# A nanobody against the β-sheet face of a gene transfer agent protein

The surface this nanobody covers is built mostly from β-strands, with a few loop residues around its margin. It belongs to a gene transfer agent protein from Sphingomonadales, and it presents a mixture of hydrophobic, polar and charged side chains.

Target sequence: MSDFVDLFTPSQDAVIAKLKAGVPPALGSVHQHVKQDTQPPFVMVGSIDAANEGSKGAQAENMTVELHFVTRGPSRAPLMALMHAARVCLEGAALEADGIAFQRPIYLGATVSNAGADGVTYAGISTFEFIAEPA

Starting nanobody (VHH) sequence: QVQLVESGGGLVQPGGSLRLSCAASGFTISDYALTWVRQAPGKGPEWIATILIAGFIMYADSTKGRFTISRDNAKNTLYLQMTSLKPEDTALYYCARGFTQDGDKLYLGYRGPGTQVTVSS

Computed backbone of the complex, before any changes:
């Protein structure tokens, strides 16, 4: 019988905590989940995926975290500012969770859009990865 | 297991329209961002559109105004409505859950086998 430690919940919580501490509220709110009625500007954690990086007797997983960004306004600049703020606070940051060791996140890339159908809503995605393991 | 299966491709004349479908199983599509990507012969993959969890939509410049992404949560199906098709839209079209863009490279998480769209007179 083998028992694995949940690495998803502490990874999500650590990323959210870092974003809440580092993203200026004026640029956007930070959410784990949003409903259709959540008002921009915001960043949320979209998906978290894990790939096995462990060895015999040593659990480790490469966590990939997708962030979703939405702003509303006359230009795309606030979206890019919000995305930059999230990158600054996460890339290379010391993530923390009880009983979990994290390597520092690496920024993998991002995609931004032009305005949506309403002419004022802008959206983007960025992706980070880090190794997590029980400590 | 997570599975995505595309359909609706085919041969169409320039100026025509097609509706692509992506049937998802093993997960609820409204819980994830979902993406259309295409790959033309001899080229790298090209991001087309993404619908985020809360329904916000992103489009690539190359197809904006001509292509519409949507989803039907009851059918667990993603759609791409394509209009005003051009020969340069000829490609294999994929849906995906999860994607990362690093400069010119595009990495996909779970994806389907794709459906071929050919635009030719």
């Amino acid at each position: 019988m083998s028992d694995f430690v949940d690495l998803f919940t502490p990874s999500q919580d650590a990323v959210i905590a870092k974003l809440k501490a580092g993203v200026p509220p004026a640029l956007g709110s930070v959410h784990q989940h949003v409903k259709q009625d959540t008002q921009p500007p915001f960043v949320m954690v979209g998906s978290i995926d894990a790939a096995n990086e462990g060895s015999k007797g040593a659990q480790a997983e490469n966590m990939t975290v997708e962030l979703h960004f939405v702003t509303r306004g006359p230009s795309r600049a606030p979206l890019m500012a919000l995305m930059h703020a999230a990158r600054v606070c996460l890339e290379g940051a010391a993530l923390e969770a009880d009983g979990i060791a994290f390597q520092r996140p690496i920024y993998l890339g991002a995609t931004v859009s032009n305005a949506g159908a309403d002419g004022v809503t802008y959206a983007g995605i960025s992706t980070f990865e880090f190794i997590a393991e029980p400590a | 297991q997570v599975q995505l299966v595309e359909s609706g491709g085919g041969l169409v004349q320039p100026g025509g329209s097609l509706r692509l479908s992506c049937a998802a199983s093993g997960f609820t599509i409204s819980d994830y961002a979902l993406t259309w990507v295409r790959q033309a012969p001899g080229k790298g993959p090209e991001w087309i559109a993404t619908i985020l969890i809360a329904g916000f939509i992103m489009y690539a410049d190359s197809t904006k105004g001509r292509f519409t992404i949507s989803r039907d949560n009851a059918k667990n199906t993603l759609y791409l409505q394509m209009t005003s098709l051009k020969p340069e839209d000829t490609a294999l079209y994929y849906c995906a859950r999860g994607f990362t863009q690093d400069g010119d490279k595009l990495y996909l998480g779970y994806r389907g086998p794709g459906t071929q769209v050919t635009v030719s007179s």

Residues are numbered sequentially along each chain, without an antibody numbering scheme. The binder's CDR2 loop lies across target residues including F42, M44, H68, V70 and I125, while CDR3 meets target D49, L108, A110, T111 and T127. CDR1 and the framework add further contacts.

All structures and binding changes described here come from computer prediction, with nothing measured at the bench. Each round makes one substitution in the reference, meaning the best design so far, and is judged against it.

## CDR2 and neighbouring CDR1

Round 1 makes F56Q in CDR2, where the phenylalanine rests against target F42, V70 and T121. For the F56Q variant, binding to the target probably deteriorates sharply. The variant has no reliable modelled placement, so its contacts cannot be read. A likely explanation is that a flexible, polar amide covers this largely hydrophobic patch much less well than an aromatic ring.

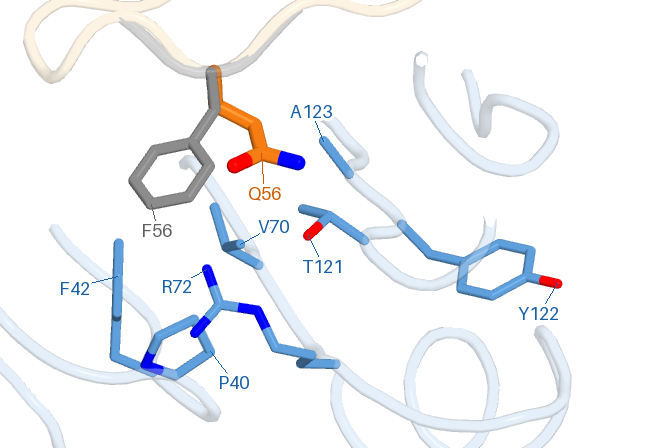
F56Q laid onto the reference pose near target F42, V70 and T121, with the old side chain in gray, the new one in orange and target residues in blue. Throughout, dashed lines are the polar contacts of just the one model drawn; the description keeps to bonds found in a majority of the models.

Round 2 makes M58T, also in CDR2. The methionine stretches over two target strands, touching T111, V112 and S113 on one and A123, G124 and I125 on the other. M58T is predicted to weaken affinity greatly, and no trustworthy complex emerges. Threonine is short and branches close to the backbone, so it presumably cannot span both strands as methionine does.

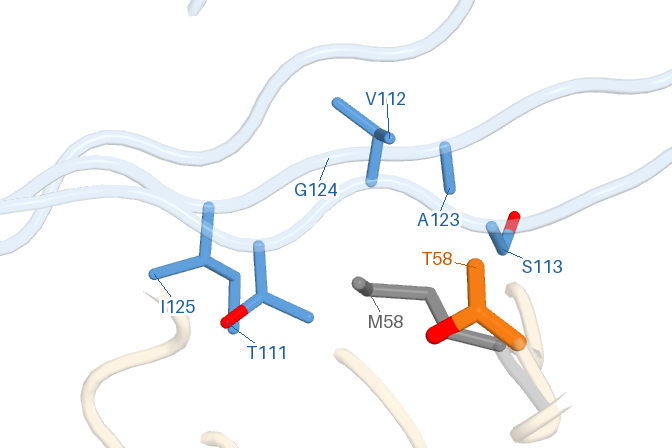
M58T laid onto the reference pose, with target T111 to S113 and A123 to I125.

Round 3 moves to CDR1 with Y32N, replacing a tyrosine that leans on target S47. Y32N is a predicted loss for binding. The asparagine only grazes S47, although binder F99 gains a backbone hydrogen bond to target E66. The smaller side chain probably gives up more in surface contact than that bond returns.

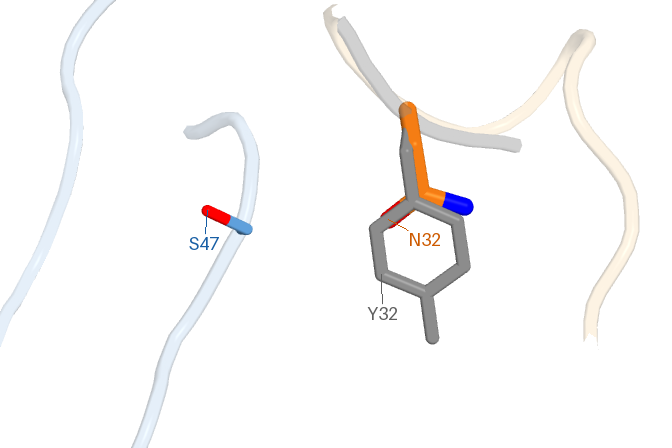
Y32N beside target S47.

Round 4 makes L52W in CDR2, where the leucine sits against target H68 and I125. For this variant, binding probably deteriorates severely. Its position on the target is too uncertain to describe, but the large, rigid indole may simply not fit the space that leucine occupies.

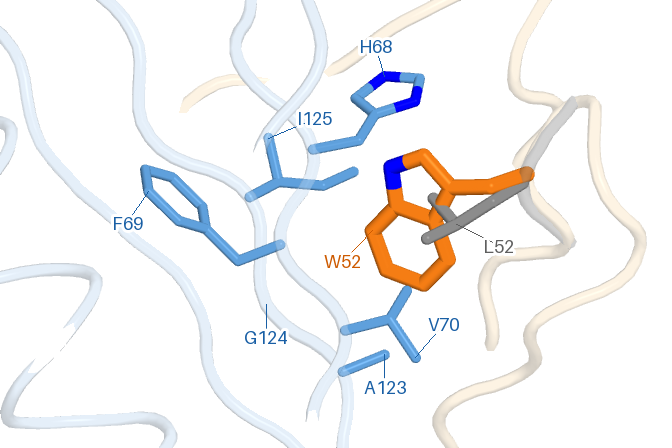
L52W laid onto the reference pose, with target H68, V70, A123 and I125.

Round 5 changes the next residue with I53Y. The isoleucine contacts target M44, G46 and H68. The substitution is expected to weaken affinity, and again there is no dependable placement. Because target G46 has no side chain, a compact hydrophobic group can come close to the strand there, and a long aromatic one may be harder to accommodate. The starting design remains the reference.

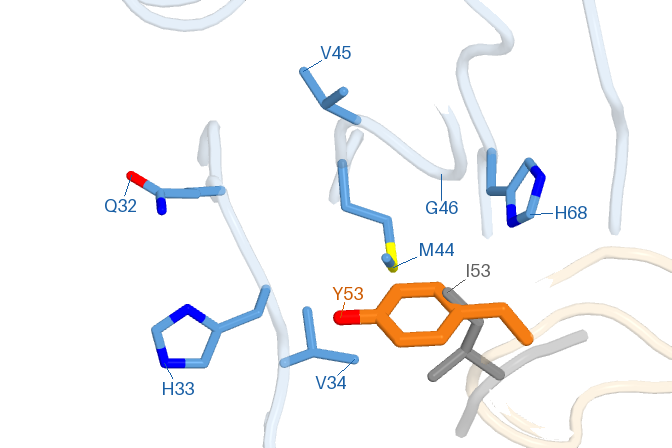
I53Y among target H33, V34, M44, G46 and H68.

Round 6 makes I57P, at a CDR2 residue that only brushes target S113. I57P is a predicted gain for binding, and it is carried forward in the new reference. Proline makes only glancing contact with target S113 and A123, so the contacts do not explain the gain. Its ring restricts backbone motion, which might steady binder F56 and M58 on either side.

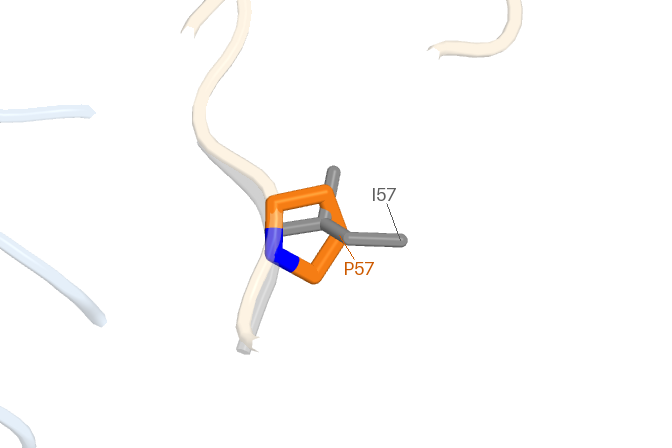
I57P, with no target residue close enough to be drawn.

## Around target T111 and the patch beneath CDR2

Round 7 makes Q101K in CDR3, where the glutamine forms a hydrogen bond with target T111. For the Q101K variant, binding probably deteriorates. Lysine lies against T111 without that bond. Elsewhere, binder T100 loses its contact with target L108, while binder F99 gains a backbone hydrogen bond to target E66. Glutamine's amide can both donate and accept hydrogen bonds, which may suit the threonine better than lysine's longer, charged side chain.

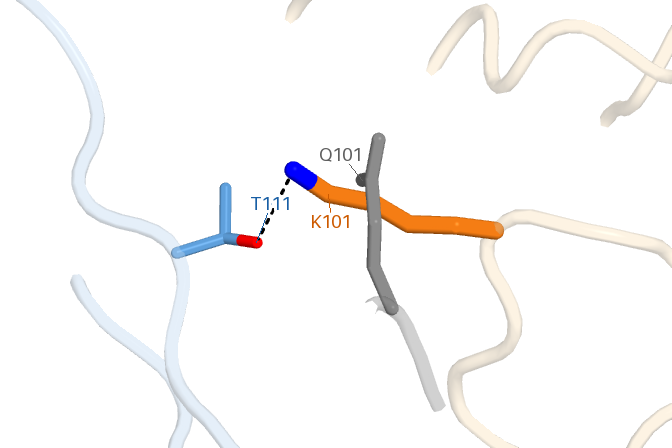
Q101K beside target T111, with the reference binder laid onto the variant's pose.

Round 8 makes I53L in CDR2, exchanging the isoleucine on target M44, G46 and H68 for its isomer. The prediction is weaker affinity. Leucine still touches M44 and G46, but its contact with H68 changes from packing to a backbone hydrogen bond. Taken with I53Y, this suggests that the site prefers isoleucine's particular shape, with its branch next to the backbone.

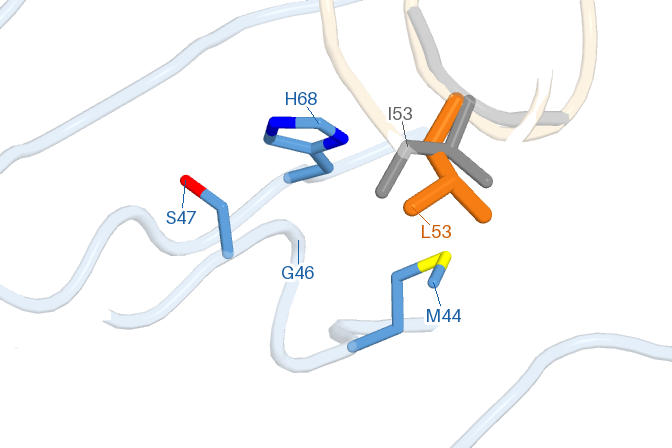
I53L with target M44, G46, S47 and H68.

Round 9 makes the opposite exchange next door, L52I, at the leucine that meets target H68 and I125. L52I is computed to be a large loss for binding, and it leaves no credible bound arrangement to inspect. The two residues are alike in size and hydrophobicity, so shape is the likely cause. Moving a branch, like adding bulk in L52W, seems to spoil a close fit.

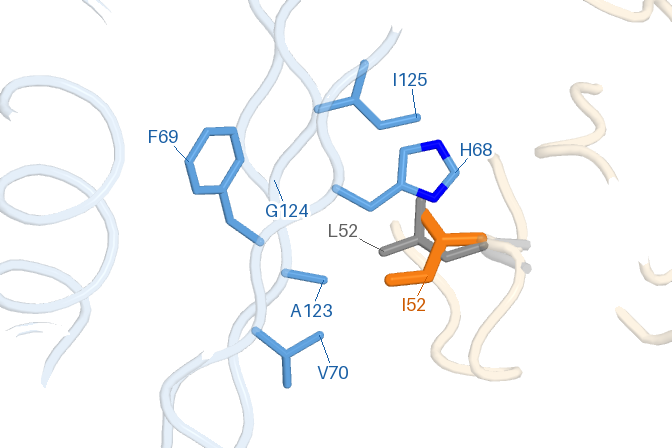
L52I with target H68, V70, A123 and I125.

Round 10 makes F56Y, adding a hydroxyl to the CDR2 ring that covers target F42, V70 and T121. For the F56Y variant, binding probably improves, and the reference now carries I57P/F56Y. Tyrosine keeps the same partners and shows no new hydrogen bond, so the contacts leave the improvement unexplained. Unlike glutamine, it preserves the aromatic ring, and its hydroxyl may be comfortable at the more polar margin of the patch.

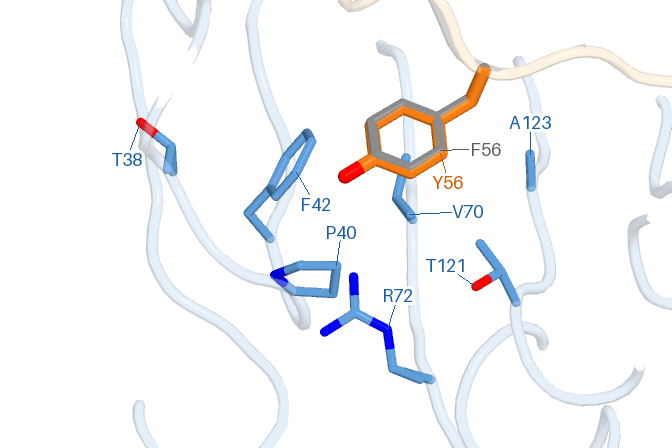
F56Y with target T38, P40, F42, V70, R72 and T121.

## CDR3 and CDR2 across the sheet

Round 11 makes F99L in CDR3, where the phenylalanine lies on target T111 and I125. F99L is predicted to improve affinity, and the reference becomes I57P/F56Y/F99L. Leucine retains those contacts, and its backbone forms hydrogen bonds with target E66 and T127. Neighbouring binder T100 also gains packing against T127. The smaller hydrophobic side chain plausibly lets the loop settle closer to the sheet while still covering I125.

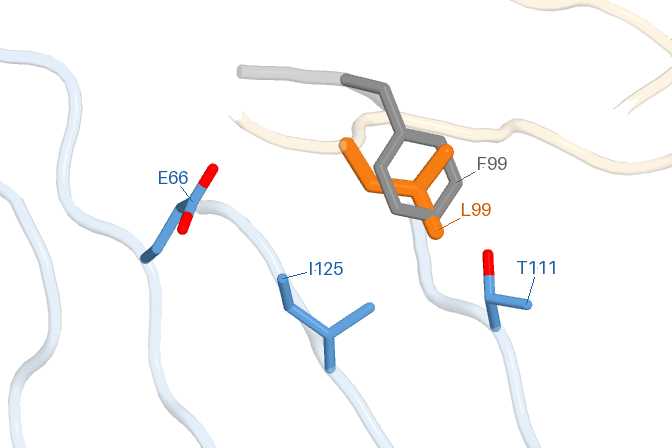
F99L with target E66, T111 and I125.

Round 12 makes A54L in CDR2. The alanine has only marginal contact with target Q36, F42 and M44. A54L is a modelled loss for binding. Leucine does make fuller contact, against target V34, F42 and M44. In CDR3, however, binder T100 loses its hydrogen bond to target T127, and binder Q101 loses its backbone pairing with target A110. Extra bulk under one loop may shift the binder enough to disturb the other, which is why a substitution has to be read across the whole interface.

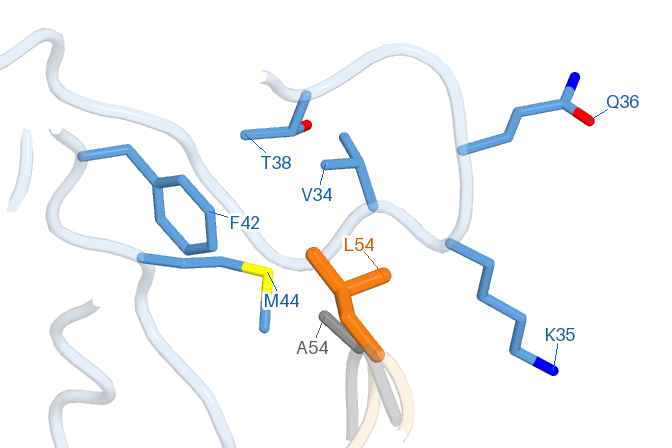
A54L with target V34, Q36, F42 and M44.

Round 13 makes Y56R, replacing the CDR2 tyrosine on target F42, V70 and T121. For the Y56R variant, binding probably deteriorates greatly. The binder is modelled in a different pose, where arginine touches target A58, forms a salt bridge with target E133 and hydrogen-bonds to the backbone of target P134 and A135. These contacts lie outside the original site and offer little reassurance. As with F56Q, the likely problem is the loss of an aromatic ring from a hydrophobic patch.

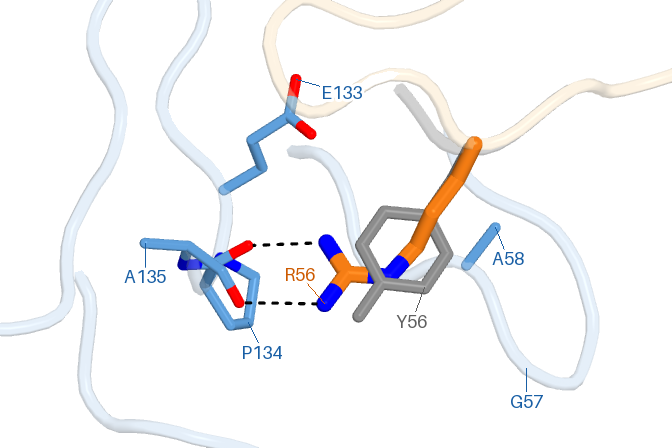
Y56R near target A58, E133, P134 and A135, with the reference binder laid onto the variant's pose.

Round 14 makes D102W in CDR3, where the aspartate scarcely reaches target L108. The substitution is expected to weaken affinity. Tryptophan does settle against L108, so the contacts alone do not account for the result. Much of the large ring may remain exposed to water, or aspartate may better support the turn of the loop.

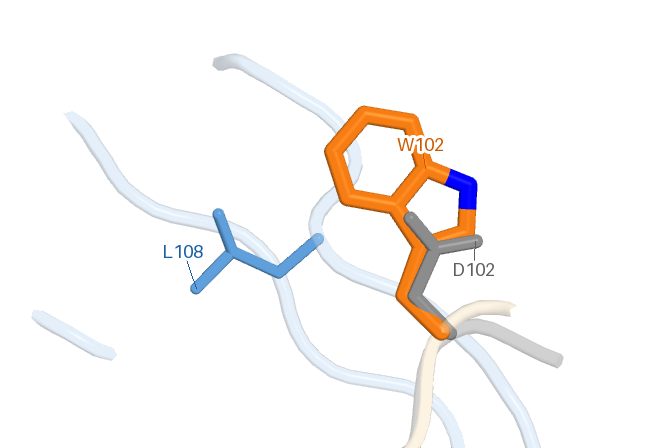
D102W beside target L108.

Round 15 makes L99Q in CDR3. The leucine covers target T111 and I125, with backbone hydrogen bonds to target E66 and T127. L99Q is a large predicted loss for binding. Glutamine keeps the backbone bond to E66 and adds a hydrogen bond to T111, but the hydrophobic packing and the bond to T127 disappear. Phenylalanine and leucine both cover I125, so a nonpolar side chain appears to matter more here than an added polar contact.

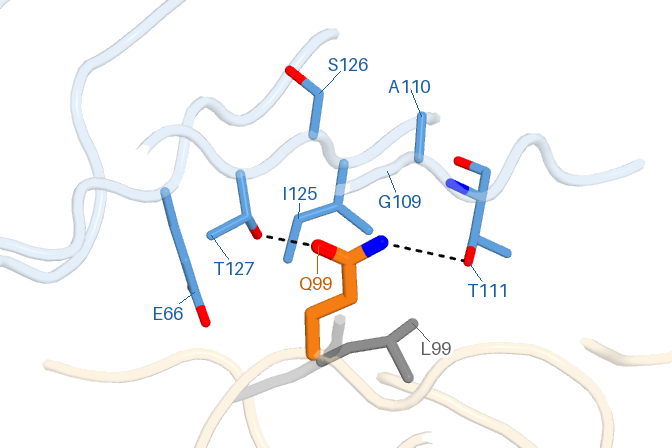
L99Q with target E66, T111, I125 and T127.

## The whole interface

The best design of the series is F56Y/I57P/F99L. It is predicted to bind far better than the starting design, and its interface is modelled with confidence.

Final sequence: QVQLVESGGGLVQPGGSLRLSCAASGFTISDYALTWVRQAPGKGPEWIATILIAGYPMYADSTKGRFTISRDNAKNTLYLQMTSLKPEDTALYYCARGLTQDGDKLYLGYRGPGTQVTVSS

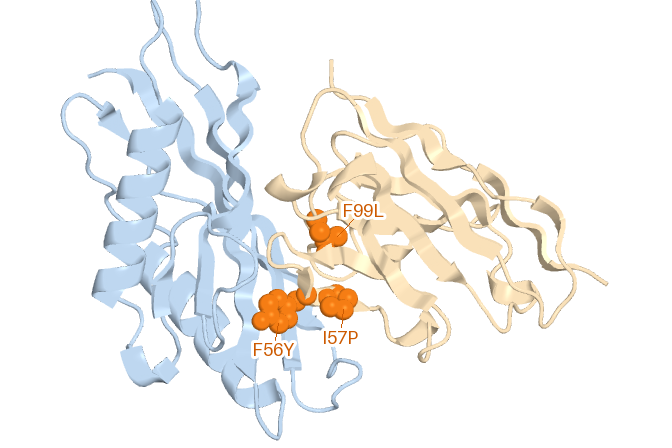
The final complex, with the target in pale blue, the binder in pale orange and the side chains of F56Y/I57P/F99L as orange spheres.

## What this target wants from a binder

The predictions favor a closely fitted, largely hydrophobic CDR2. Binder position 56 needs an aromatic ring over target F42, V70 and T121, with tyrosine ahead of phenylalanine. Leucine is preferred at 52 and isoleucine at 53, and neither is well replaced by its isomer. Methionine at 58 supplies the reach to span two strands, while proline is favored at 57 despite making little contact.

In CDR3, the predictions favor leucine at 99, covering target T111 and I125 while its backbone bonds to target E66 and T127. Glutamine is preferred to lysine at 101, where it bonds to target A110 and T111. In CDR1, tyrosine at 32 does better than asparagine. The final model also pairs binder W47 with target T111, binder Y59 with target S113, binder D61 with target N114, binder R97 with target D49 and binder T100 with target T127, although no round tests these positions.

The predictions disfavor swapping the ring at 56 for a flexible polar or charged chain, making 99 polar, and shortening 32 or 58. They also disfavor the bulkier residues tried at 52, 53, 54 and 102, even where those add local contact. What they reward on this sheet is hydrophobic side chains of matching size and shape that leave the hydrogen bonds of CDR3 in place.